Mutations in a nanobody modelled against the FeS assembly protein IscX

The target is the FeS assembly protein IscX: MNHFEPPIKWSDHEDIAMALYEKFGDDFSEAKIYRIRFTELLEWVLSLPNFEGTREQSTEGHLEQIQAKWVYEWRDNQ

The starting nanobody, numbered sequentially along its chain, is: EVQLLESGGGEVQPGGSLRLSCAASGFTFSDEPMSWYRQAPGKQREWVSTISRSGSTVYAESVKGRFTISRDNAKNTLYLQMSSLRAEDTAVYYCAKIVDYDEDLSEEDRYYWGQGTLVTVKP

Modelled complex:
């Protein structure tokens, strides 16, 4: 019962990016992250275990921010 | 040279199962994320599933709970276990490795692709 952890929502771009980095690590460098199509990135975000947003709430703006923050997270861990 | 060779396709009735394999060579398989895509006749190629090098998985909503991606790094082989197959799963299935060098590439050139293996789910 983990009701004390806040859910991750579409606006939580940094938390989403951290979750993606934790899942994929160095599998996706900067160049590979930018190659991920938004239709795939959307599905990857929806599959995160602590994510409570919906497909209908997604926007290109959210996905762009998530991708950029993921690149920063990758850089910060090099 | 990167080579990806899919196998295991065939005809199956609705509700049936198939296991696809992809033999990989020409790169360090254990260091790379790997994906399955599919393309139904007359449609765009669609992402199915991705597995990280450590075994973390993601699935398209349409296959979640029915398909399982896996890998055997000792055999350089990627797998897709498909169950509860439906007519809409009929497609050519492709193994894919994302291109890892920095180059201005078209969408289709962002991946190395296999030749594909046909899965037909009878009506």
């Amino acid at each position: 019962m983990n009701h004390f952890e806040p859910p991750i929502k579409w606006s939580d771009h940094e938390d989403i990016a951290m979750a993606l980095y934790e899942k994929f690590g160095d599998d996706f460098s900067e160049a590979k992250i930018y190659r991920i199509r938004f239709t795939e990135l959307l599905e990857w975000v929806l599959s995160l275990p602590n994510f409570e947003g919906t497909r209908e709430q997604s926007t290109e703006g959210h996905l762009e921010q998530i991708q950029a923050k993921w690149v920063y997270e990758w850089r910060d861990n090099q | 040279e990167v080579q990806l060779l899919e196998s295991g396709g065939g005809e199956v009735q609705p509700g049936g199962s198939l296991r696809l394999s992809c033999a990989a060579s020409g790169f360090t398989f254990s260091d790379e994320p790997m994906s399955w895509y599919r393309q139904a006749p007359g449609k765009q190629r669609e992402w199915v599933s991705t597995i990280s090098r450590s075994g973390s998985t993601v699935y398209a909503e349409s296959v979640k709970g029915r398909f399982t991606i896996s890998r055997d790094n000792a055999k350089n082989t990627l797998y897709l276990q498909m169950s509860s197959l439906r007519a809409e799963d009929t497609a050519v299935y492709y193994c894919a490795k994302i291109v890892d060098y920095d180059e201005d590439l078209s969408e289709e050139d962002r991946y190395y692709w296999g030749q594909g293996t046909l899965v037909t789910v009878k009506p």

All structures and mutational effects described here come from computation, and none has been measured in the laboratory.

Candidate 1 carries p.Ser52Thr in CDR2. The starting design cannot be placed reliably on IscX, so the serine has no assignable contacts. The candidate is about level by the score, and the start remains the running best. Its placement is still uncertain with the added methyl group.

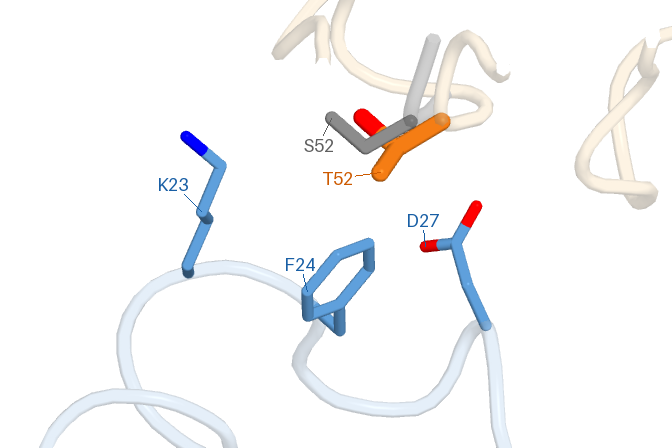
The p.Ser52Thr site beside IscX Lys23, Phe24 and Asp27, with the old side chain gray, the new one orange and target residues blue. Dashes in these pictures mark polar contacts in a single prediction; some don't hold up in repeat predictions, and the text doesn't count them.

Candidate 2 carries p.Leu105Lys in CDR3, where the leucine's partners are likewise undefined. Predicted binding is essentially unchanged, and the mutation is not kept. The lysine finds no consistent partner on the target.

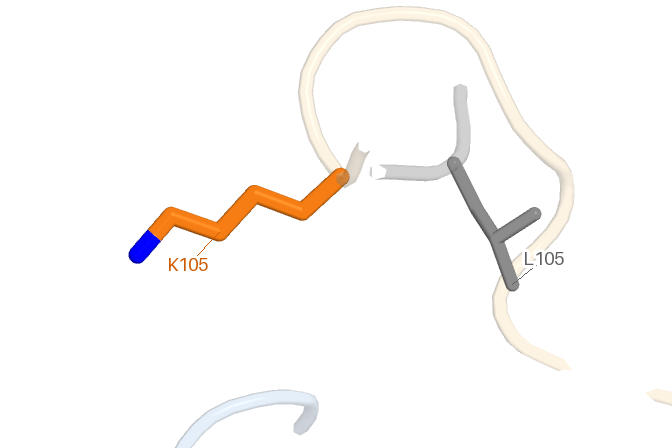
The p.Leu105Lys site, with the earlier binder superimposed on the new pose.

Candidate 3 introduces p.Arg110Ser at another CDR3 residue whose contacts cannot be assigned. It is predicted to bind more tightly and becomes the running best. The complex now has a defined arrangement, with binder Ser110 against IscX Arg35. Removing a positive charge near that arginine may ease the approach of the loop.

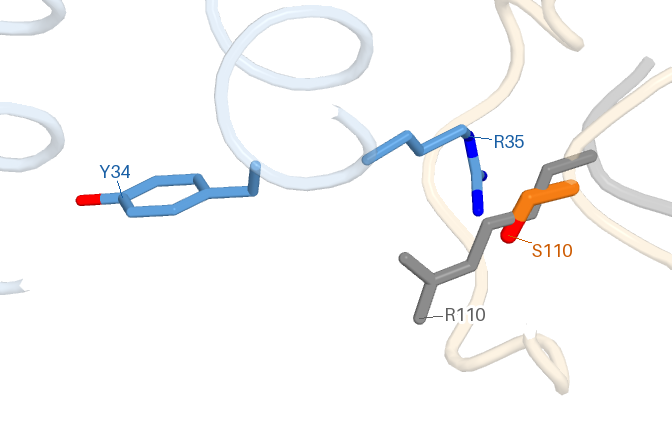
The p.Arg110Ser site with IscX Tyr34 and Arg35.

In candidate 4, p.Ser52Phe replaces a CDR2 serine that now rests against IscX Phe24. The result is far inferior by the score. The nanobody no longer settles into a reliable position, which suggests that the site lacks room for a phenyl ring.

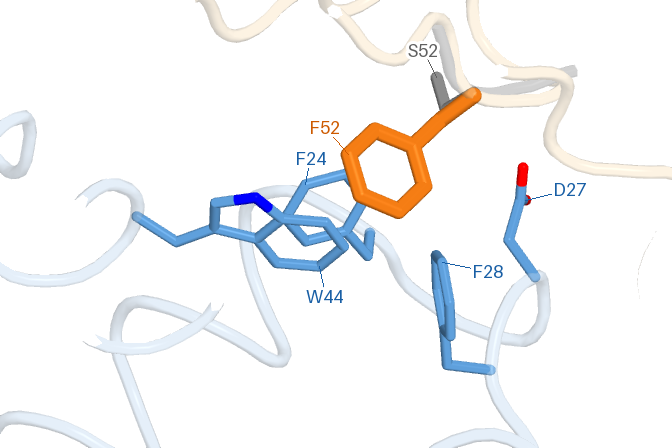
The p.Ser52Phe variant overlaid on the earlier pose, with IscX Phe24, Asp27, Phe28 and Trp44.

Candidate 5, p.Glu32Asp, shortens a CDR1 side chain that forms a salt bridge with IscX Lys32. It is predicted to bind more weakly. Aspartate keeps the bridge, so the contacts do not explain the loss, although the shorter reach may give poorer geometry.

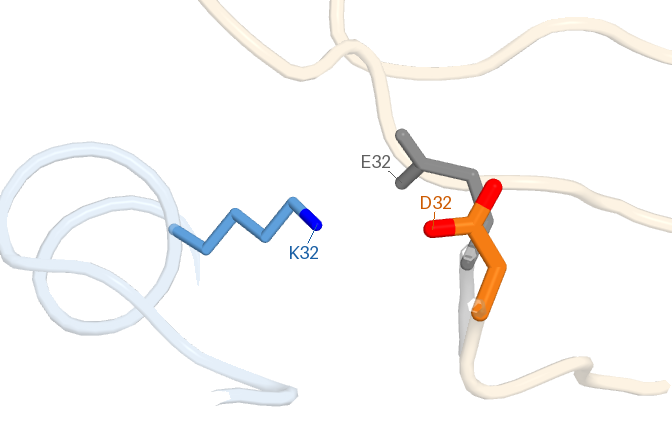
The p.Glu32Asp site with IscX Lys32.

Candidate 6 carries p.Ser35Arg at a CDR1 position with no regular target contact. By the score, it is inferior to the running best. The new arginine forms a salt bridge with IscX Glu40, and binder Thr50 gains a hydrogen bond to the same glutamate. However, binder Tyr37 loses its own bond to that residue, and binder Trp47 parts from IscX Trp44. The rearrangement may cost more than the charge pair returns.

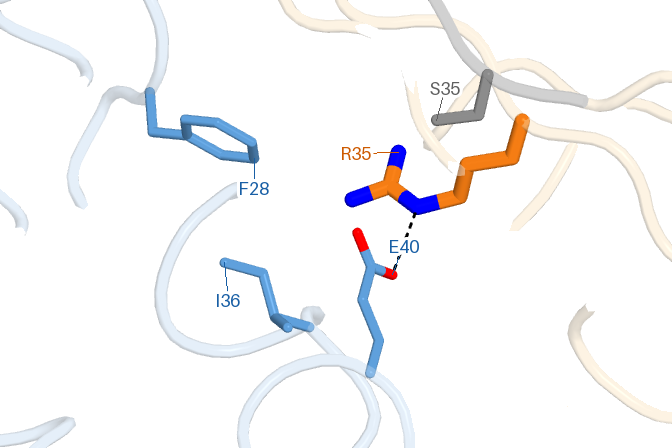
The p.Ser35Arg site with IscX Phe28, Ile36 and Glu40.

Candidate 7 combines p.Ser35Arg/p.Arg53Lys/p.Ser110Trp. Beforehand, binder Ser35 has no stable partner, Arg53 in CDR2 holds IscX Asp27 through packing, a salt bridge and a backbone hydrogen bond, and binder Ser110 touches IscX Arg35. The combination is superior by the score, and all three mutations are carried forward. Binder Arg35 pairs with IscX Glu40, which also gains hydrogen bonds from binder Trp47 and Thr50. The lysine retains only packing against IscX Asp27, while the tryptophan lies against IscX Arg35 and Arg37. An indole ring suits arginine neighbours and is a plausible contributor, given that p.Ser35Arg alone is unfavorable, but its effect is not isolated.

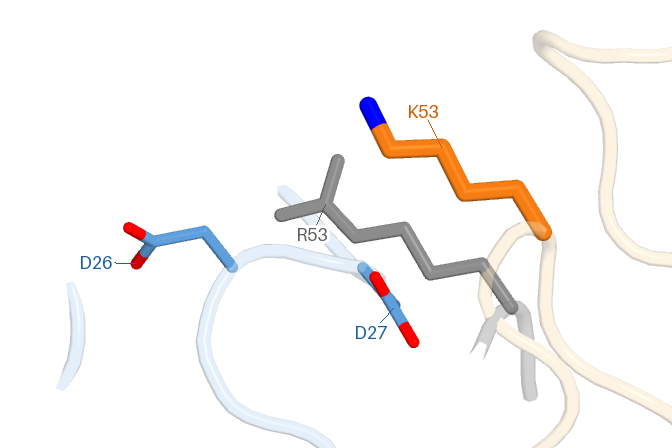
The p.Arg53Lys site with IscX Asp26 and Asp27.

Candidate 8 carries p.Ser52Thr/p.Val99Ile/p.Tyr101Phe. Binder Ser52 touches IscX Phe24 and hydrogen bonds to IscX Asp27. In CDR3, Val99 bonds through its backbone to IscX Arg35, which Tyr101 only grazes. Predicted binding stays about the same, and the running best is retained. The threonine extends its packing to IscX Phe28 and Trp44 but lacks the serine's hydrogen bond, while the two CDR3 positions keep their contacts. Gains and losses may cancel among these conservative changes.

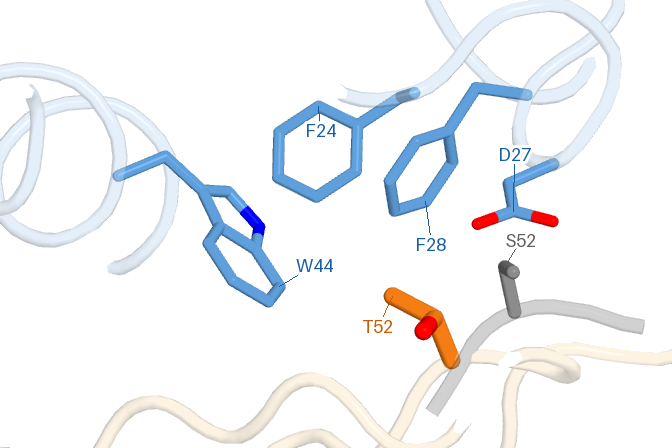
The p.Ser52Thr site with IscX Phe24, Asp27, Phe28 and Trp44.

Candidate 9, p.Arg35Ser/p.Ile98Leu/p.Glu107Phe, alters the arginine paired with IscX Glu40 and two CDR3 residues, Ile98 against IscX Arg35 and Glu107 against IscX Arg37. This variant is predicted to bind more weakly. The leucine additionally reaches IscX Phe28 and Lys32, but the serine has no lasting contact, and binder Trp47 and Thr50 lose their hydrogen bonds to IscX Glu40. The phenylalanine touches IscX Arg37 without the former backbone hydrogen bond. The lost polar contacts probably outweigh the added packing.

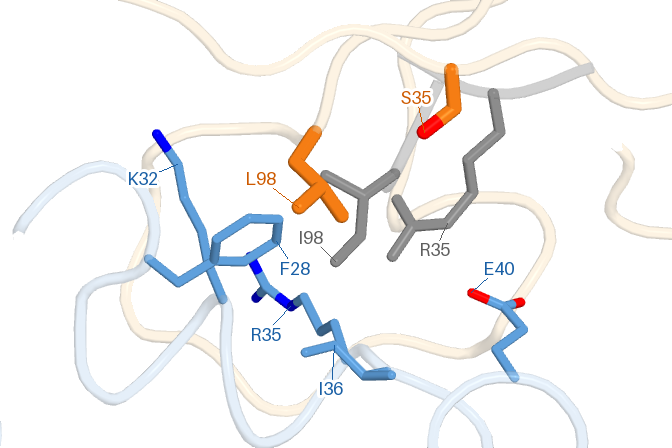
The p.Arg35Ser/p.Ile98Leu sites with IscX Phe28, Lys32, Arg35, Ile36 and Glu40.

Candidate 10 introduces p.Ser54Asp/p.Ser56Glu/p.Glu103Leu. In CDR2, Ser54 hydrogen bonds to IscX Asp27, and Ser56 bonds to the backbone of IscX Lys23 and touches the adjacent Phe24. Glu103 in CDR3 brushes IscX Arg35. The set proves inferior by the score. Binder Glu56 forms a salt bridge with IscX Lys23 and the new leucine's backbone bonds to IscX Arg35, but binder Asp54 puts a negative charge beside IscX Asp27. Exchanging hydrogen bonds for repulsion is a likely liability, though it is not tested separately.

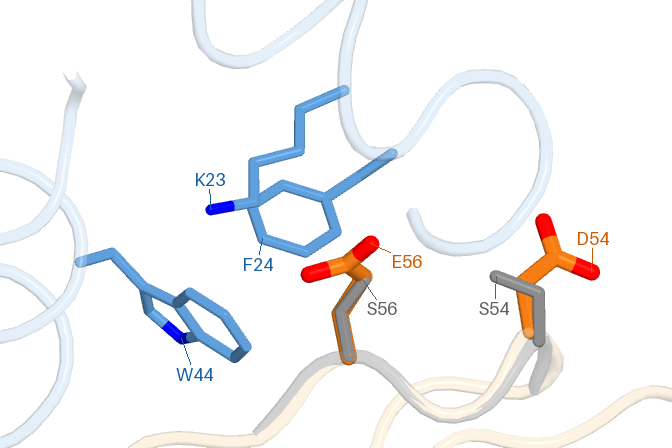
The p.Ser54Asp/p.Ser56Glu sites with IscX Lys23, Phe24 and Trp44, the earlier binder superimposed on the new pose.

Candidate 11 applies p.Ser52Leu to the serine that touches IscX Phe24 and hydrogen bonds to IscX Asp27. It is predicted to bind much more weakly, and no dependable placement emerges. Since threonine is tolerated here and phenylalanine is not, size appears to be the constraint.

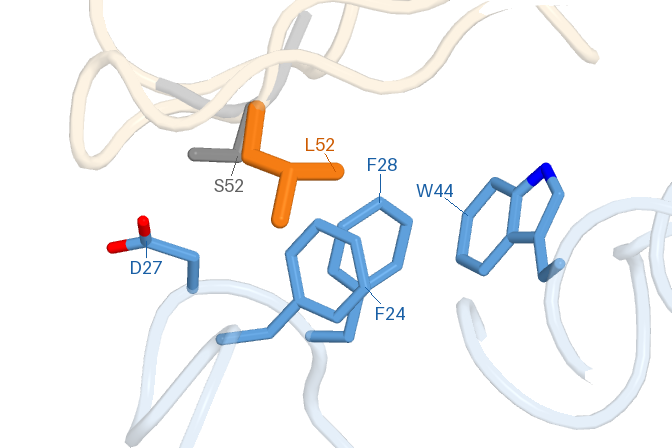
The p.Ser52Leu variant overlaid on the earlier pose, with IscX Phe24, Asp27, Phe28 and Trp44.

Candidate 12, p.Ser56Lys, replaces the serine that contacts IscX Phe24 and the backbone of IscX Lys23. Superior by the score, it becomes the running best. The lysine stays against the phenylalanine and gives up the hydrogen bond, so the contacts offer no clear explanation. Its positive charge may suit the nearby IscX Asp27.

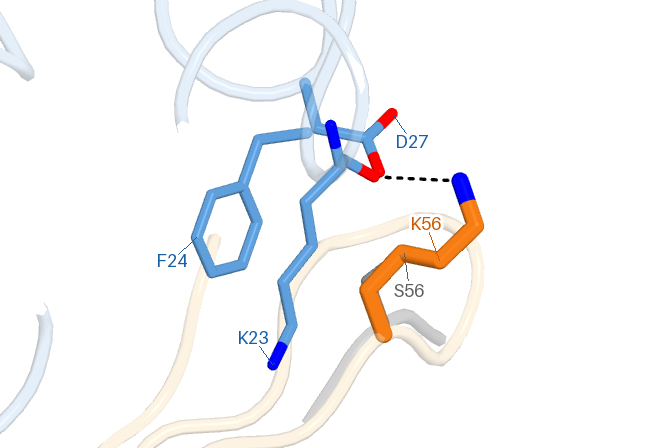
The p.Ser56Lys site with IscX Lys23, Phe24 and Asp27.

Candidate 13 combines p.Arg35Ser/p.Tyr101Ser/p.Trp110Arg. The outgoing arginine pairs with IscX Glu40, the tyrosine skims IscX Arg35, and the tryptophan spans IscX Arg35 and Arg37. Weaker binding is predicted. Binder Ser35 offers a hydrogen bond in place of the salt bridge, and binder Ser101 gains a backbone bond to IscX Arg35. Binder Arg110 touches IscX Arg35 but not Arg37. Returning a cation to this basic patch is a plausible cost, consistent with candidate 3, although the three effects are confounded.

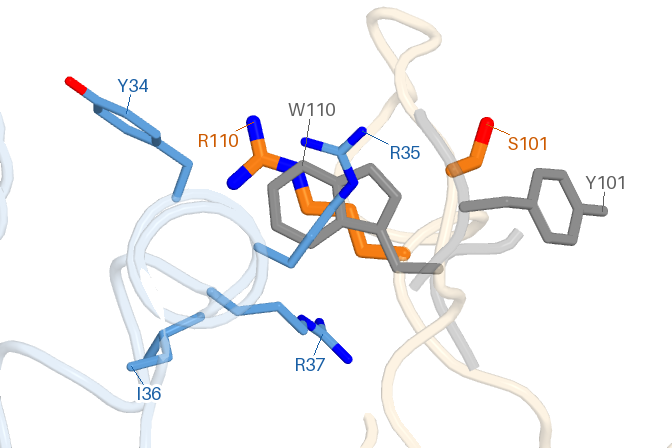
The p.Tyr101Ser/p.Trp110Arg sites with IscX Tyr34, Arg35, Ile36 and Arg37.

Candidate 14 carries p.Lys56Trp/p.Glu107Trp/p.Tyr111Ser. Binder Lys56 lies on IscX Phe24, and binder Glu107 now forms a salt bridge with IscX Arg37. Tyr111 in CDR3 touches that same arginine and bonds to the backbone of IscX Arg35. The candidate is markedly inferior by the score. Binder Trp56 spreads over IscX Lys23, Phe24, Ser47 and Leu48, but binder Trp107 keeps only packing and Ser111 disengages. Extra hydrophobic contact in CDR2 apparently cannot replace the polar interactions of CDR3.

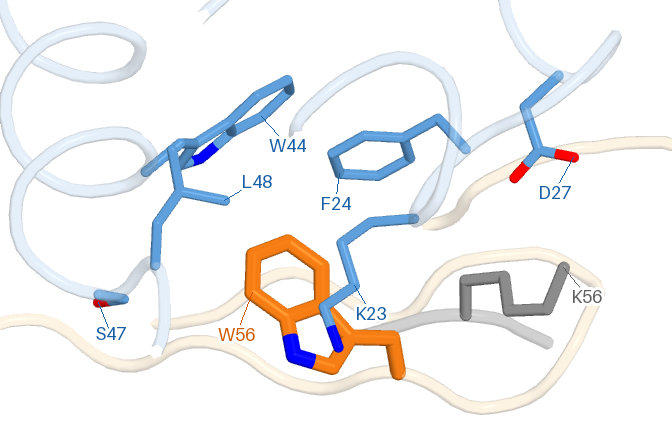
The p.Lys56Trp site with IscX Lys23, Phe24, Asp27, Trp44, Ser47 and Leu48.

In candidate 15, p.Glu107Gln neutralizes the residue that meets IscX Arg37 through a salt bridge, packing and a backbone hydrogen bond. The nanobody is predicted to bind more weakly. Glutamine makes no persistent target contact despite its similar size, which points to the negative charge as what holds this position against the arginine.

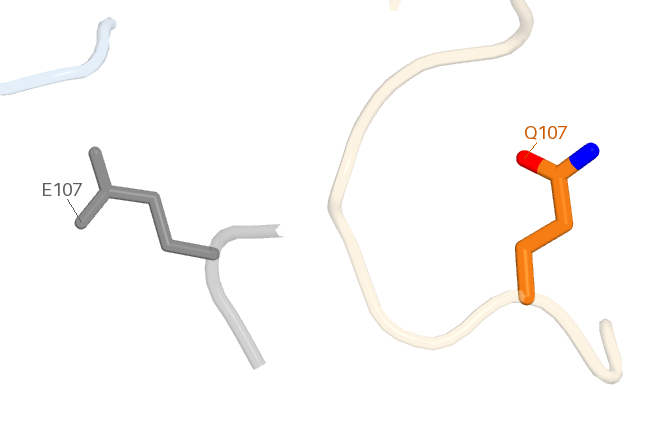
The p.Glu107Gln site, with the earlier binder superimposed on the new pose.

Candidate 16, p.Val99Gly, removes the side chain of a residue whose backbone bonds to IscX Arg35. It comes out inferior by the score. Glycine makes only marginal contact there, binder Glu107 and Tyr111 lose hydrogen bonds to the target, and binder Ile98 leaves IscX Lys32. A branched side chain, whether valine or the isoleucine of candidate 8, probably keeps CDR3 in shape better than flexible glycine does.

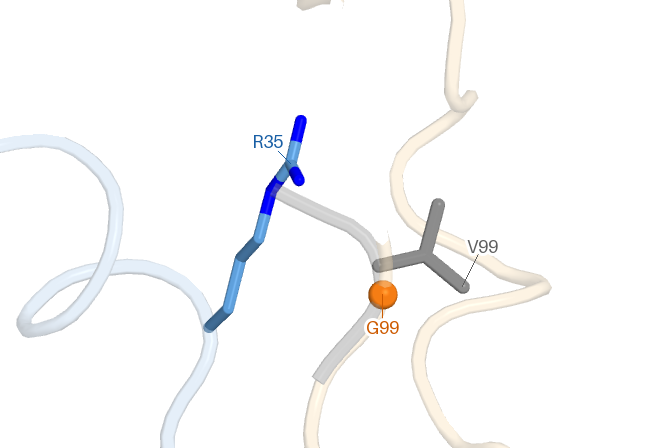
The p.Val99Gly site with IscX Arg35.

Candidate 17 carries p.Tyr101Ser alone, replacing the tyrosine that lightly touches IscX Arg35. It is predicted to bind more tightly and becomes the running best. The serine's backbone hydrogen bonds to that arginine, perhaps because the loop can approach more closely without the ring. This suggests that the loss in candidate 13 stems from the accompanying mutations.

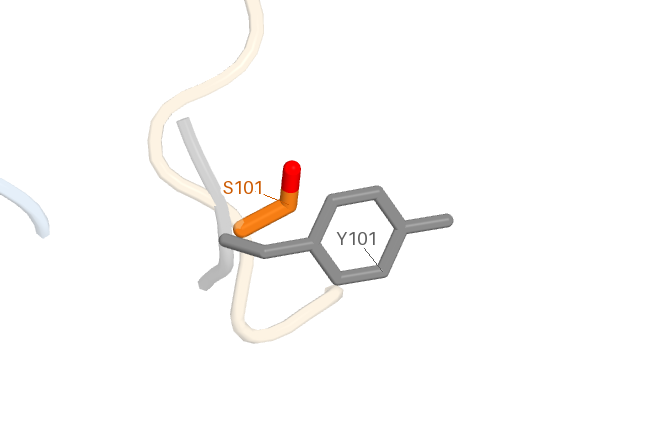
The p.Tyr101Ser site in close-up.

Candidate 18 introduces p.Leu105Trp, where the leucine now rests against IscX Arg35. Far weaker binding is predicted. The tryptophan has no stable target contact, and binder Ser101 and Glu103 lose their backbone bonds to that arginine, although binder Asp109 gains a salt bridge with IscX Arg37. The bulky ring may distort the loop. Lysine was presumably neutral here in candidate 2 because there was not yet a settled interface to disturb.

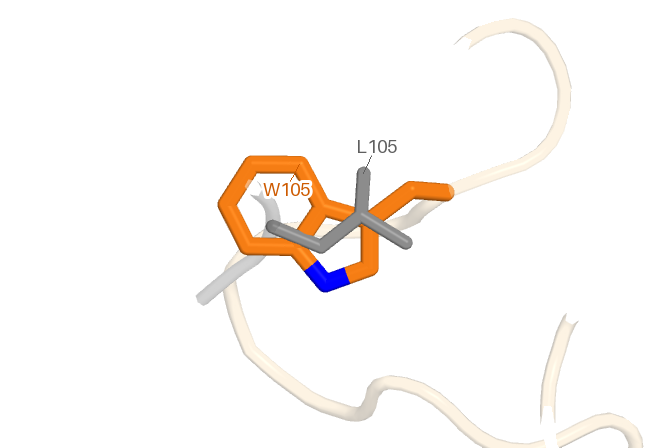
The p.Leu105Trp site, with the earlier binder superimposed on the new pose.

The best design overall is candidate 17, which differs from the start by p.Ser35Arg/p.Arg53Lys/p.Ser56Lys/p.Tyr101Ser/p.Arg110Trp. It is predicted to bind far more tightly than the start, and its interface is modelled with confidence.

Its sequence is: EVQLLESGGGEVQPGGSLRLSCAASGFTFSDEPMRWYRQAPGKQREWVSTISKSGKTVYAESVKGRFTISRDNAKNTLYLQMSSLRAEDTAVYYCAKIVDSDEDLSEEDWYYWGQGTLVTVKP

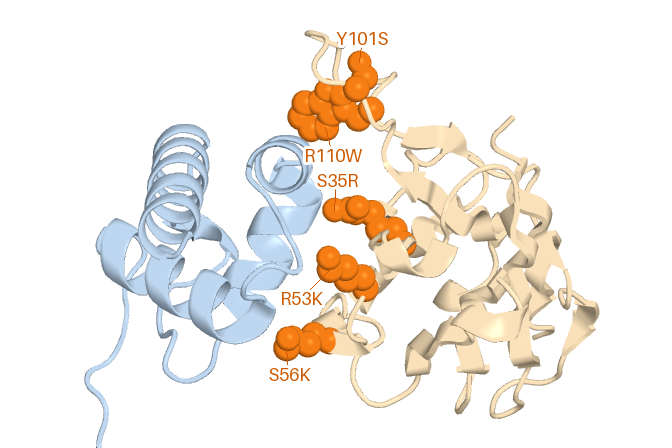
The whole final complex, with IscX pale blue, the nanobody pale orange and the side chains that differ from the start as orange spheres.

The predictions favor a binder whose CDR3 wraps around IscX Arg35 and Arg37. The first of these arginines takes backbone hydrogen bonds from binder Val99, Ser101 and Glu103 and aliphatic packing from Ile98 and Leu105. The second favors an acidic residue at binder position 107, with the aromatic Trp110 and Tyr111 alongside. Within this loop, glycine at 99, tryptophan at 105, loss of charge at 107 and arginine at 110 are disfavored, and serine is preferred to tyrosine at 101.

Against IscX Phe24 and Asp27, the models favor small polar residues at binder positions 52 and 54 and lysine at 56, which forms a salt bridge with that aspartate in the final complex. Bulk at 52 is best avoided, and probably also an acid at 54. IscX Lys32 is better served by glutamate than by aspartate at binder position 32. IscX Glu40 is met by hydrogen bonds from binder Tyr37, Trp47 and Thr50 and by a salt bridge from binder Arg35, an arginine that the predictions support only together with the mutations at 53 and 110.